The target is the acyl-coenzyme A thioesterase PaaI.

Target sequence: MSVGEKDKFAKHCGIELIEAGEGRAKAKMEIQPFHFNGVGIVQGGAIFTLADLTFAAASNSHDHVAVAINTNISFIKATKSGTLYAEAKEINPRGRVGSYSVTVTNDEEEVIAVFEGLAYRKF

Starting binder sequence: SEEEEIDEVVEALKELIVELAKSGDDEALLAVVRYIVSRPEVLRRLIESTAGDSTMTALLYYLLEDAEERGEMTDEEARRVARDFFRAFQ

Backbone model:
């Protein structure tokens, strides 16, 4: 089941899941004026939503359900245009708690944000 | 004191639970969970000690819920788990 297809806020943000499988996921978000905060850069919340959806897709890319128990994001670089890309990678393939890293980059492959997530794997 | 000994055990169990949950040693993790549910004083103290640590609370909750669903608790043990969570987080 694709968690990205049921996330109406992510769909409103224009987030597109590119792929998910084997503990990995990739998504993108084309920057639009409605993403901007009051100073004209992309809202941290939109960046978080992109990273969080990508994490959810990666953690749920196996035959079991995984639920988030912790997330953290660090914003590295402000951005105003183009497309943002998120790539999630699974750190530990086994265990009841999965750890995931998500890197958000722009069209120039510059790091915009780094995200960490922990998910409980329901076997 | 007995309270200090229980507190030391509880802190060690929290560290061990996280380590085992991440490493995938599911047999050892189940053994730790069964130990906890069989020891009412440890169970209560462990649950209370997660106050203010939402990650540890969630992990413990899901581990105990899974143990119950798998039949690893008696009905009395499951009621104790539910009661101890209710008391700790009301």
């Amino acid at each position: 089941m694709s968690v990205g297809e049921k996330d109406k806020f992510a769909k409103h943000c224009g987030i597109e899941l590119i792929e998910a499988g084997e503990g990995r996921a990739k998504a993108k978000m084309e920057i639009q004026p409605f993403h901007f905060n009051g100073v004209g850069i992309v809202q941290g919340g939109a960046i978080f939503t992109l990273a969080d959806l990508t994490f959810a897709a990666a953690s749920n890319s196996h035959d079991h359900v995984a639920v988030a128990i912790n997330t953290n994001i660090s914003f590295i670089k402000a951005t105003k245009s183009g497309t943002l890309y998120a790539e999630a990678k699974e750190i530990n393939p086994r265990g009841r708690v999965g750890s995931y890293s998500v890197t958000v980059t722009n069209d120039e492959e510059e790091v915009i944000a780094v995200f960490e997530g922990l998910a409980y794997r329901k076997f | 004191s007995e309270e200090e000994e229980i507190d030391e055990v509880v802190e060690a169990l929290k560290e061990l639970i996280v380590e085992l949950a991440k490493s995938g040693d599911d047999e050892a993790l189940l053994a730790v969970v069964r130990y906890i549910v069989s020891r009412p004083e440890v169970l209560r103290r462990l649950i209370e000690s997660t106050a203010g640590d939402s990650t540890m609370t969630a992990l413990l909750y899901y581990l105990l819920e899974d143990a119950e669903e798998r039949g690893e608790m008696t009905d009395e043990e499951a009621r104790r788990v539910a009661r101890d969570f209710f008391r700790a987080f009301q």

Every structure here, and every change in binding, comes from computation; none was measured in a laboratory.

## Round 1: positions 21, 29 and 66

With p.Ala21Val, p.Leu29Ile and p.Asp66Pro, the overall complex is predicted to be much more loosely bound than the starting design, which is the first baseline. In that baseline, Ala21 on helix 1 makes backbone hydrogen bonds with target Arg96 and Val97, Leu29 on helix 2 rests against Arg96, and Asp66 on helix 4 forms a salt bridge with Arg96 and a hydrogen bond to Tyr120. The variant's placement is too uncertain to read new contacts. A likely contributor is proline, which has no charge to offer Arg96 and tends to disrupt helices, but the three substitutions are not separated. The baseline stays.

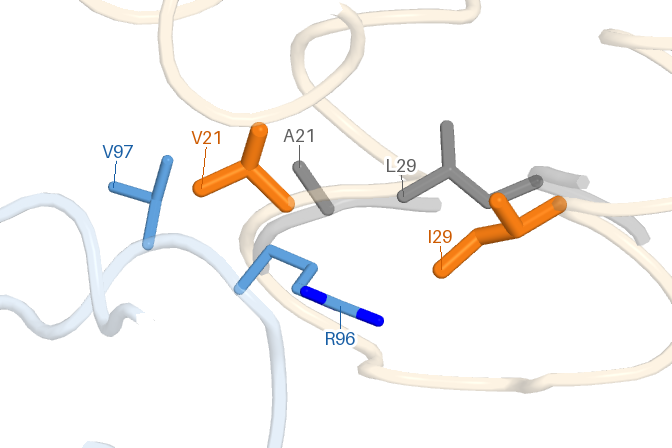
Close-up of p.Ala21Val and p.Leu29Ile laid onto the earlier design's pose near target Arg96 and Val97, with old side chains gray, new ones orange and target residues blue. Only one of the repeated predictions is pictured each time, with dashes for its possible hydrogen bonds; a bond that most other predictions lack is treated as absent in the text.

## Round 2: position 22

p.Lys22Phe: predicted binding improves over the baseline. Residue 22 is on helix 1, where the lysine side chain lies along target Val97 while its backbone hydrogen-bonds to Asn92. Phenylalanine keeps both contacts and also reaches Leu118. Elsewhere, binder Asp26 gains a salt bridge with Arg96. The probable reason is that a nonpolar aromatic ring suits Val97 and Leu118 better than a charged chain does. Phe22 is carried forward in the new baseline.

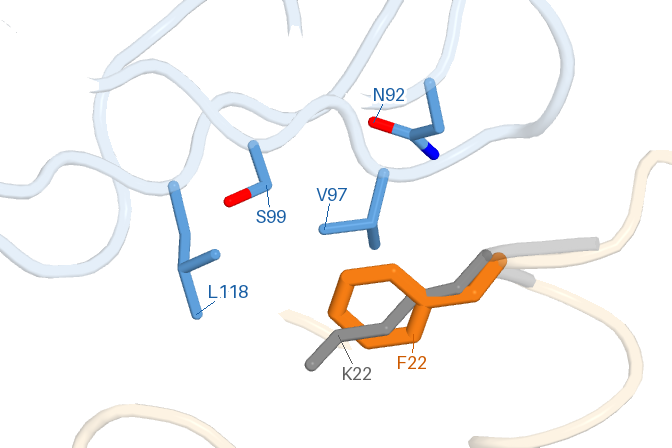
Close-up of p.Lys22Phe with target residues Asn92, Val97, Ser99 and Leu118.

## Round 3: positions 21 and 58

Predicted binding after p.Ala21Thr and p.Ala58Arg is weaker. Thr21 keeps the backbone hydrogen bonds with target Arg96 and Val97, but its side chain now lies against Arg96 instead of Val97. On helix 4, Arg58 still touches Ile69, as Ala58 did. Phe22 loses its backbone hydrogen bond to Asn92, and Leu59 loses Val97. A charged arginine is probably a poor partner for nonpolar Ile69, though the pair does not show which substitution matters. The baseline stays.

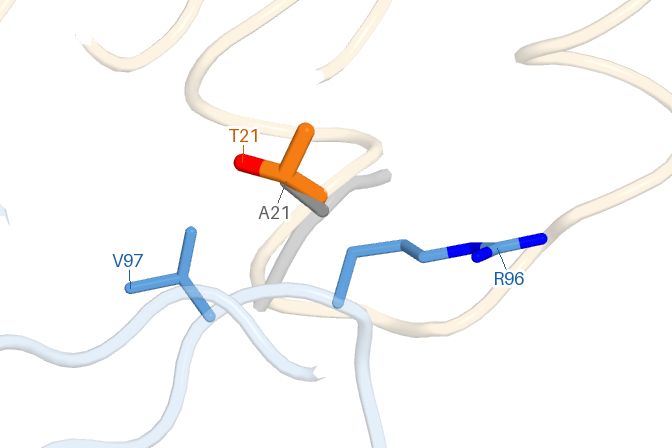
Close-up of p.Ala21Thr with target residues Arg96 and Val97.

## Round 4: position 21

With p.Ala21Leu, the overall complex is predicted to be about as tightly bound as the baseline. Leu21 keeps the backbone hydrogen bonds and touches both target Arg96 and Val97. In exchange, Phe22 loses its backbone hydrogen bond to Asn92, Leu59 its contact with Tyr120, and Tyr62 its contact with Ile69. The larger nonpolar side chain perhaps gains locally about what is lost nearby. The baseline keeps Ala21.

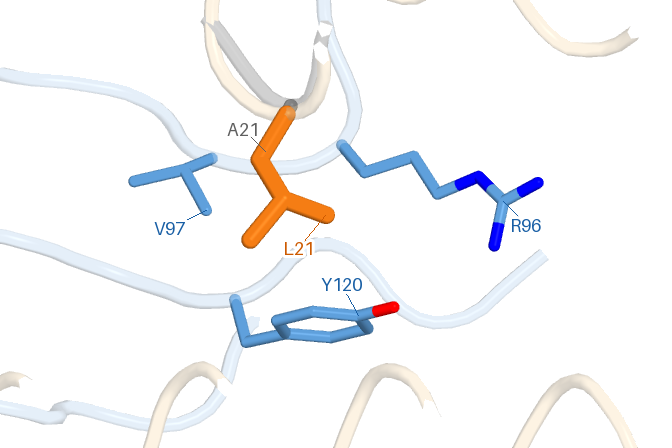
Close-up of p.Ala21Leu with target residues Arg96, Val97 and Tyr120.

## Round 5: position 62

p.Tyr62Phe: predicted binding holds steady versus the baseline. Tyr62, on helix 4, lies against target Val67, Ile69 and Tyr120, and Phe62 touches the same three. The two side chains differ only by a hydroxyl group, so the ring presumably does the work here and the hydroxyl adds little. Tyr62 stays in the baseline.

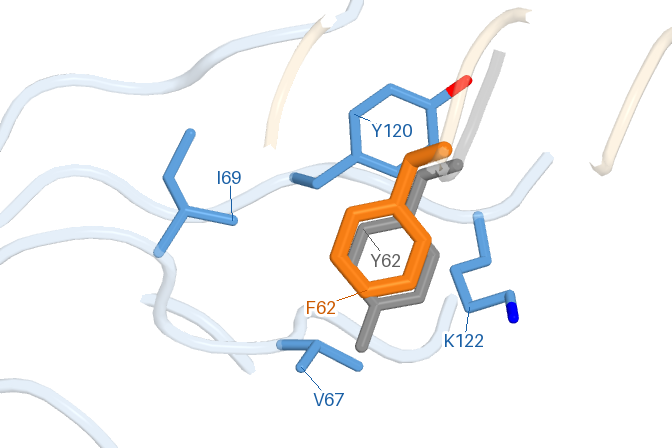
Close-up of p.Tyr62Phe with target residues Val67, Ile69, Tyr120 and Lys122.

## Round 6: position 29

Predicted binding after p.Leu29Glu is weaker, even though Glu29 stays against target Arg96 and adds a salt bridge with it. Asp66 moves its own salt bridge from Arg96 to Lys122, Phe22 loses its backbone hydrogen bond to Asn92, and Leu59 loses Val97; Tyr62 gains a backbone hydrogen bond to Tyr120. Binder Asp26 and Asp66 already pair with Arg96 in the baseline, so a third acid may compete for that charge more than it adds. The baseline stays.

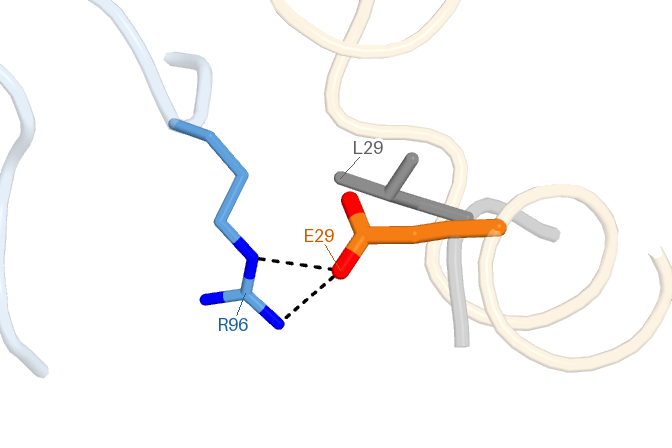
Close-up of p.Leu29Glu with target residue Arg96.

## Round 7: position 62

With p.Tyr62Asn, the overall complex is predicted to be about as tightly bound as the baseline. The small, polar asparagine keeps contact with target Tyr120 but gives up Val67 and Ile69. Losing an aromatic ring from nonpolar neighbors would ordinarily be expected to cost something, and the contacts do not explain why it does not here. Tyr62 stays.

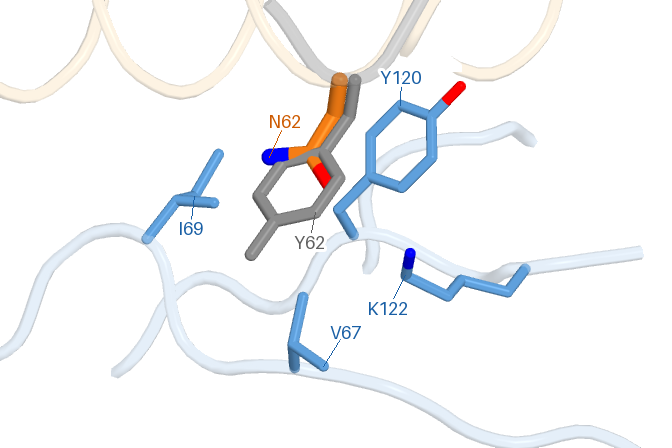
Close-up of p.Tyr62Asn with target residues Val67, Ile69, Tyr120 and Lys122.

## Round 8: positions 55 and 62

p.Thr55Tyr and p.Tyr62Trp: predicted binding deteriorates versus the baseline. Both sites are on helix 4. Thr55 hydrogen-bonds to target Asn70; Tyr55 gives that up and spreads over Ile69, Asn70 and Leu118. Trp62 keeps Val67 and Tyr120 but exchanges Ile69 for Lys122. Nearby, Glu65 loses its salt bridge with Lys122, Leu59 loses Val97, and Phe22 loses its backbone hydrogen bond to Asn92. Two larger side chains at once may be too bulky for the helix to keep its other contacts. The baseline stays.

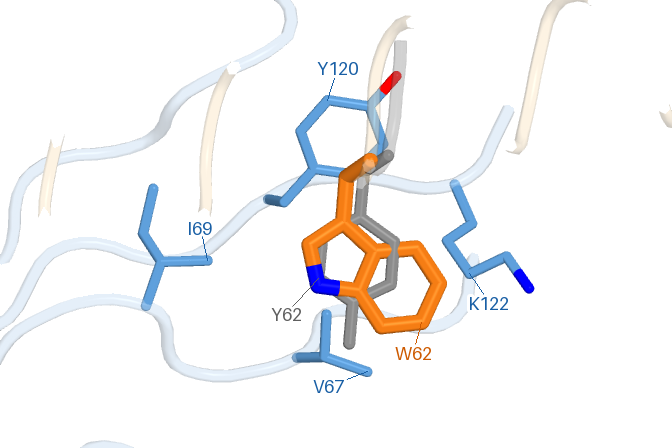
Close-up of p.Tyr62Trp with target residues Val67, Ile69, Tyr120 and Lys122.

## Round 9: positions 55, 63 and 66

Predicted binding after p.Thr55Ile, p.Leu63Tyr and p.Asp66Arg is much weaker. In the baseline, Thr55 hydrogen-bonds to target Asn70, Leu63 touches Tyr120, and Asp66 pairs with Arg96. No dependable pose emerges for the variant, so its contacts cannot be described. Arg66 would put a positive charge where a negative one had faced Arg96, and repulsion is a reasonable suspect, but the three substitutions are not separated. The baseline stays.

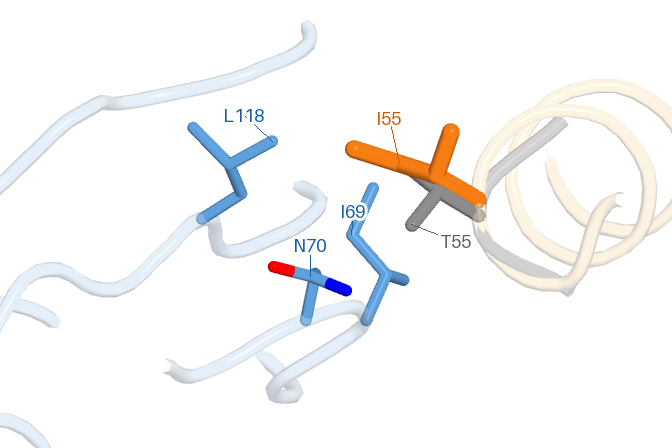
Close-up of p.Thr55Ile laid onto the earlier design's pose, with target residues Ile69, Asn70 and Leu118.

## Round 10: positions 41 and 58

With p.Glu41Lys and p.Ala58Leu, the overall complex is predicted to be more tightly bound. Residue 41, on helix 3, has no lasting contact with the target before or after. Leu58, like Ala58, lies against target Ile69, while Phe22 loses its backbone hydrogen bond to Asn92. Leucine's larger nonpolar surface may suit Ile69 better, but neither substitution is tested alone. Both are carried forward in the new baseline.

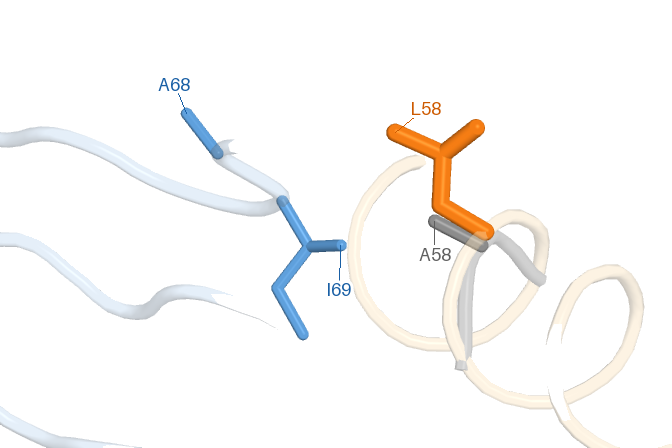
Close-up of p.Ala58Leu with target residues Ala68 and Ile69.

## Round 11: positions 23, 24 and 55

p.Ser23Glu, p.Gly24Glu and p.Thr55Trp: predicted binding holds steady versus the baseline. Residues 23 and 24, at the end of helix 1 and in the following loop, only graze the target at first. Glu24 then forms a salt bridge with Arg94, while Glu23 makes slight contact with Gly95 and Arg96. Trp55 loses Thr55's hydrogen bonds to Asn70 and the Ile69 backbone but adds contact with Leu118. Gains in charge pairing and nonpolar contact may offset the lost hydrogen bonds. The baseline stays.

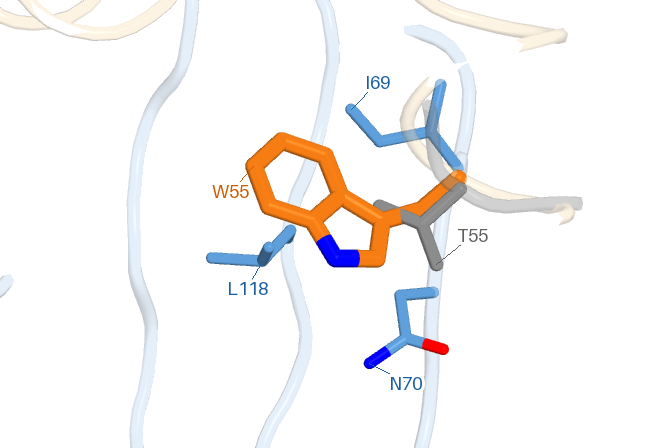
Close-up of p.Thr55Trp with target residues Ile69, Asn70 and Leu118.

## Round 12: positions 23 and 55

Predicted binding after p.Ser23Glu and p.Thr55Gln is much weaker. Glu23 grazes target Arg94, just as Ser23 did. Gln55 keeps its hydrogen bond to Asn70 and adds Leu118, losing only the hydrogen bond to the Ile69 backbone. So small a change in contacts does not account for so large a predicted loss. The baseline stays.

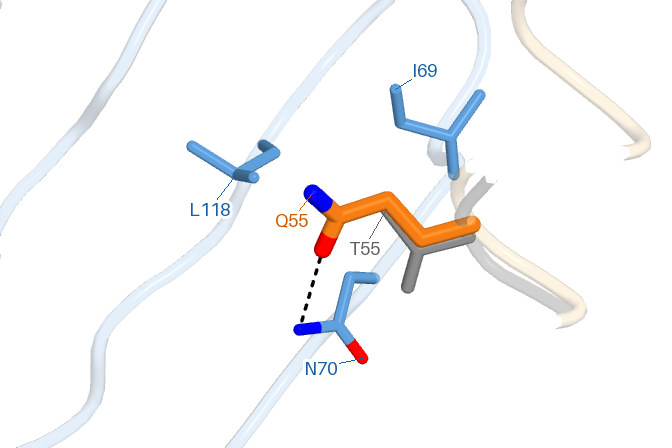
Close-up of p.Thr55Gln with target residues Ile69, Asn70 and Leu118.

## Round 13: positions 22, 63 and 70

With p.Phe22Tyr, p.Leu63Met and p.Arg70His, the overall complex is predicted to be more loosely bound. Tyr22 keeps target Val97 but loses Leu118, Met63 has only a faint contact with Tyr120, and Leu59 loses Val97. On helix 4, Arg70 had sat near the like-charged Arg96; His70 instead touches Phe123. Tyrosine's polar hydroxyl may suit the nonpolar patch around residue 22 poorly, though the effects cannot be separated. The baseline stays.

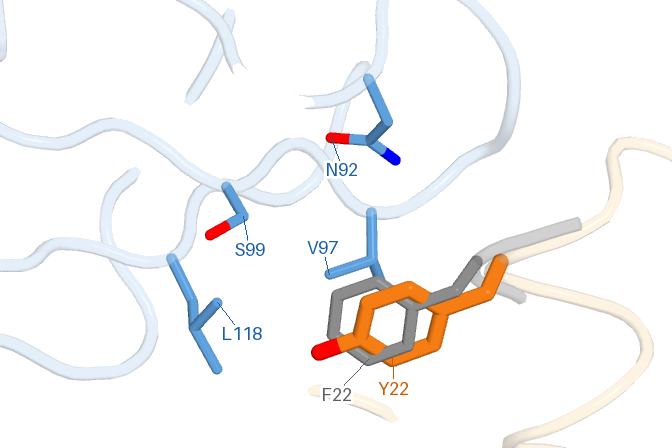
Close-up of p.Phe22Tyr with target residues Asn92, Val97, Ser99 and Leu118.

## Round 14: positions 21, 59 and 70

p.Ala21Leu, p.Leu59Met and p.Arg70Leu: predicted binding improves over the baseline. Leu21 keeps its backbone hydrogen bonds and adds side-chain contact with target Val97. Met59 holds Val97 and exchanges Tyr120 for Ile69. Leu70 settles against Phe123, while Thr55 loses Ile69 and Leu63 loses Tyr120. Replacing Arg70 removes a positive charge near Arg96, which may help, but the credit belongs to the set. All three are carried forward in the new baseline.

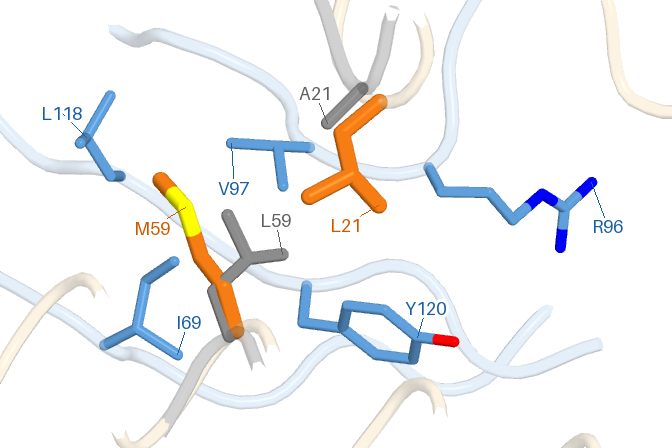
Close-up of p.Ala21Leu and p.Leu59Met with target residues Ile69, Arg96, Val97, Leu118 and Tyr120.

## Round 15: position 50

Predicted binding after p.Thr50Val is about the same. Residue 50, on helix 3, makes no steady contact with the target as threonine or as valine. Leu21 gains contact with target Arg96, with no clear effect. A site away from the interface probably has little direct influence on binding. The baseline keeps Thr50.

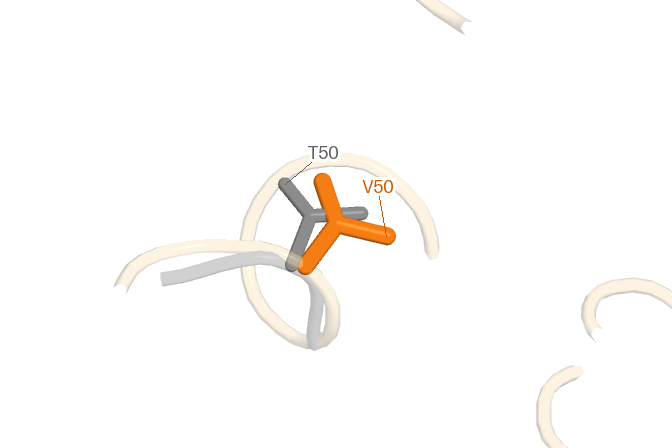
Close-up of p.Thr50Val, with no target residue near enough to be drawn.

## Round 16: positions 50, 56 and 69

With p.Thr50Val, p.Met56Phe and p.Glu69Lys, the overall complex is predicted to be more loosely bound. Residues 50 and 56 have no steady target contact before or after. On helix 4, Glu69 grazes target Lys122, and Lys69 sets a like charge beside it. Asp26, Leu30 and Asp66 all lose contacts with Phe123, although Leu21, Phe22 and Tyr62 each gain one elsewhere. Charge repulsion at Lys122 may contribute; Val50 alone was neutral, but Phe56 and Lys69 are not separated. The baseline stays.

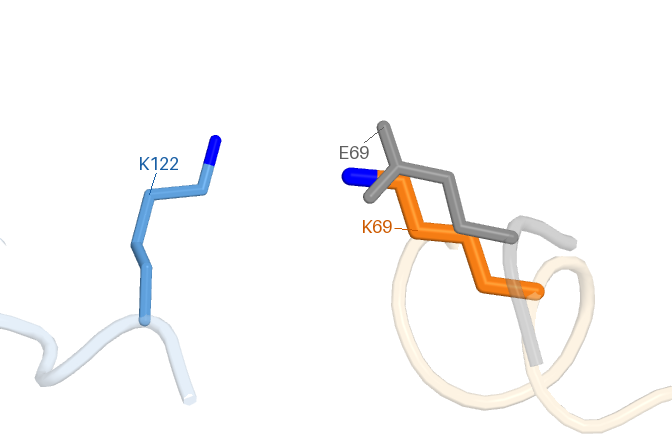
Close-up of p.Glu69Lys with target residue Lys122.

## Round 17: positions 22 and 26

p.Phe22Leu and p.Asp26Tyr: predicted binding deteriorates sharply versus the baseline. Leu22 still touches target Val97 and gains a backbone hydrogen bond to Asn92. On helix 2, Asp26 gives up its salt bridge with Arg96 and its contact with Phe123; Tyr26 hydrogen-bonds to the Gly95 backbone instead. Asp66 picks up a salt bridge with Arg96, but Leu29 loses Arg96 and Leu30 loses Phe123. Losing a negative charge beside Arg96 is a plausible cause, though Leu22 may share it. The baseline stays.

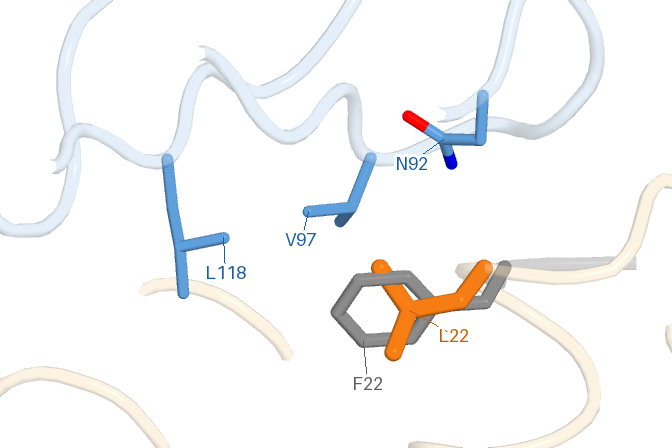
Close-up of p.Phe22Leu with target residues Asn92, Val97 and Leu118.

## Round 18: positions 36, 48 and 86

Predicted binding after p.Ile36Val, p.Glu48Gln and p.Phe86Glu is about the same. These residues, on helices 2, 3 and 5, have no steady contact with the target in either version. Leu29 loses its contact with target Arg96, without visible cost. Distance from the interface probably explains the small effect. The baseline stays.

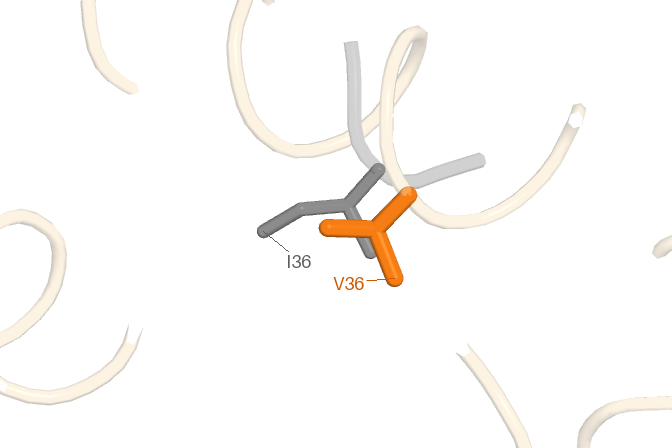
Close-up of p.Ile36Val, with no target residue near enough to be drawn.

## The final design

The baseline from round 14 is the overall best, and its predicted binding is far stronger than the starting design's. It carries Leu21, Phe22, Lys41, Leu58, Met59 and Leu70.

Final binder sequence: SEEEEIDEVVEALKELIVELLFSGDDEALLAVVRYIVSRPKVLRRLIESTAGDSTMTLMLYYLLEDAEELGEMTDEEARRVARDFFRAFQ

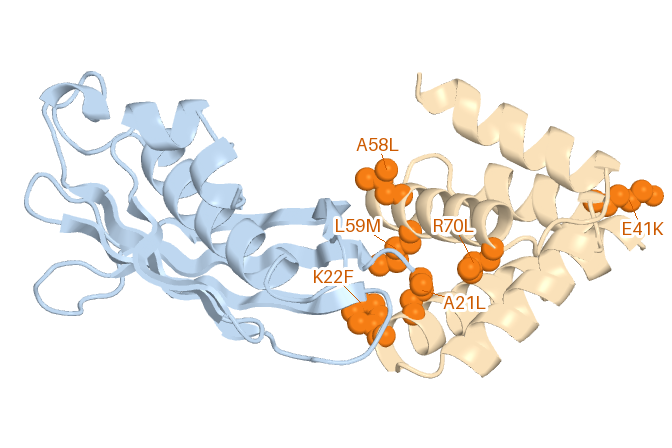
The whole final complex, with the target pale blue, the binder pale orange and the side chains that differ from the start shown as orange spheres.

## What this target wants from a binder

The predictions favor a nonpolar surface on helices 1 and 4, facing target Ile69, Val97 and Phe123. Position 22 gives the clearest lesson: phenylalanine improves on lysine by itself, while tyrosine and leucine appear only in weaker combinations. Leucine at 21 is neutral alone but belongs to a favorable set with Met59 and Leu70. Leucine at 58 also arrives in a favorable pair, whereas arginine there belongs to a weaker one.

Around the target's positive charges, the predictions favor acids in the right places. Asp26 pairs with Arg96, and Glu65 and Asp66 pair with Lys122. Replacing Asp26 or Asp66 always accompanies a large predicted loss, though never in isolation. More acid is not automatically better: glutamate at 29, tested alone, is worse than leucine. Lysine at 69 is best avoided as a likely source of repulsion, with the same doubt about combined substitutions.

Position 55 favors threonine, which hydrogen-bonds to Asn70. Tryptophan is tolerated in one combination, while tyrosine, isoleucine and glutamine all appear in weaker ones. Position 62 is forgiving, since phenylalanine and asparagine each hold steady alone. Sites away from the interface, such as 50, offer little to gain.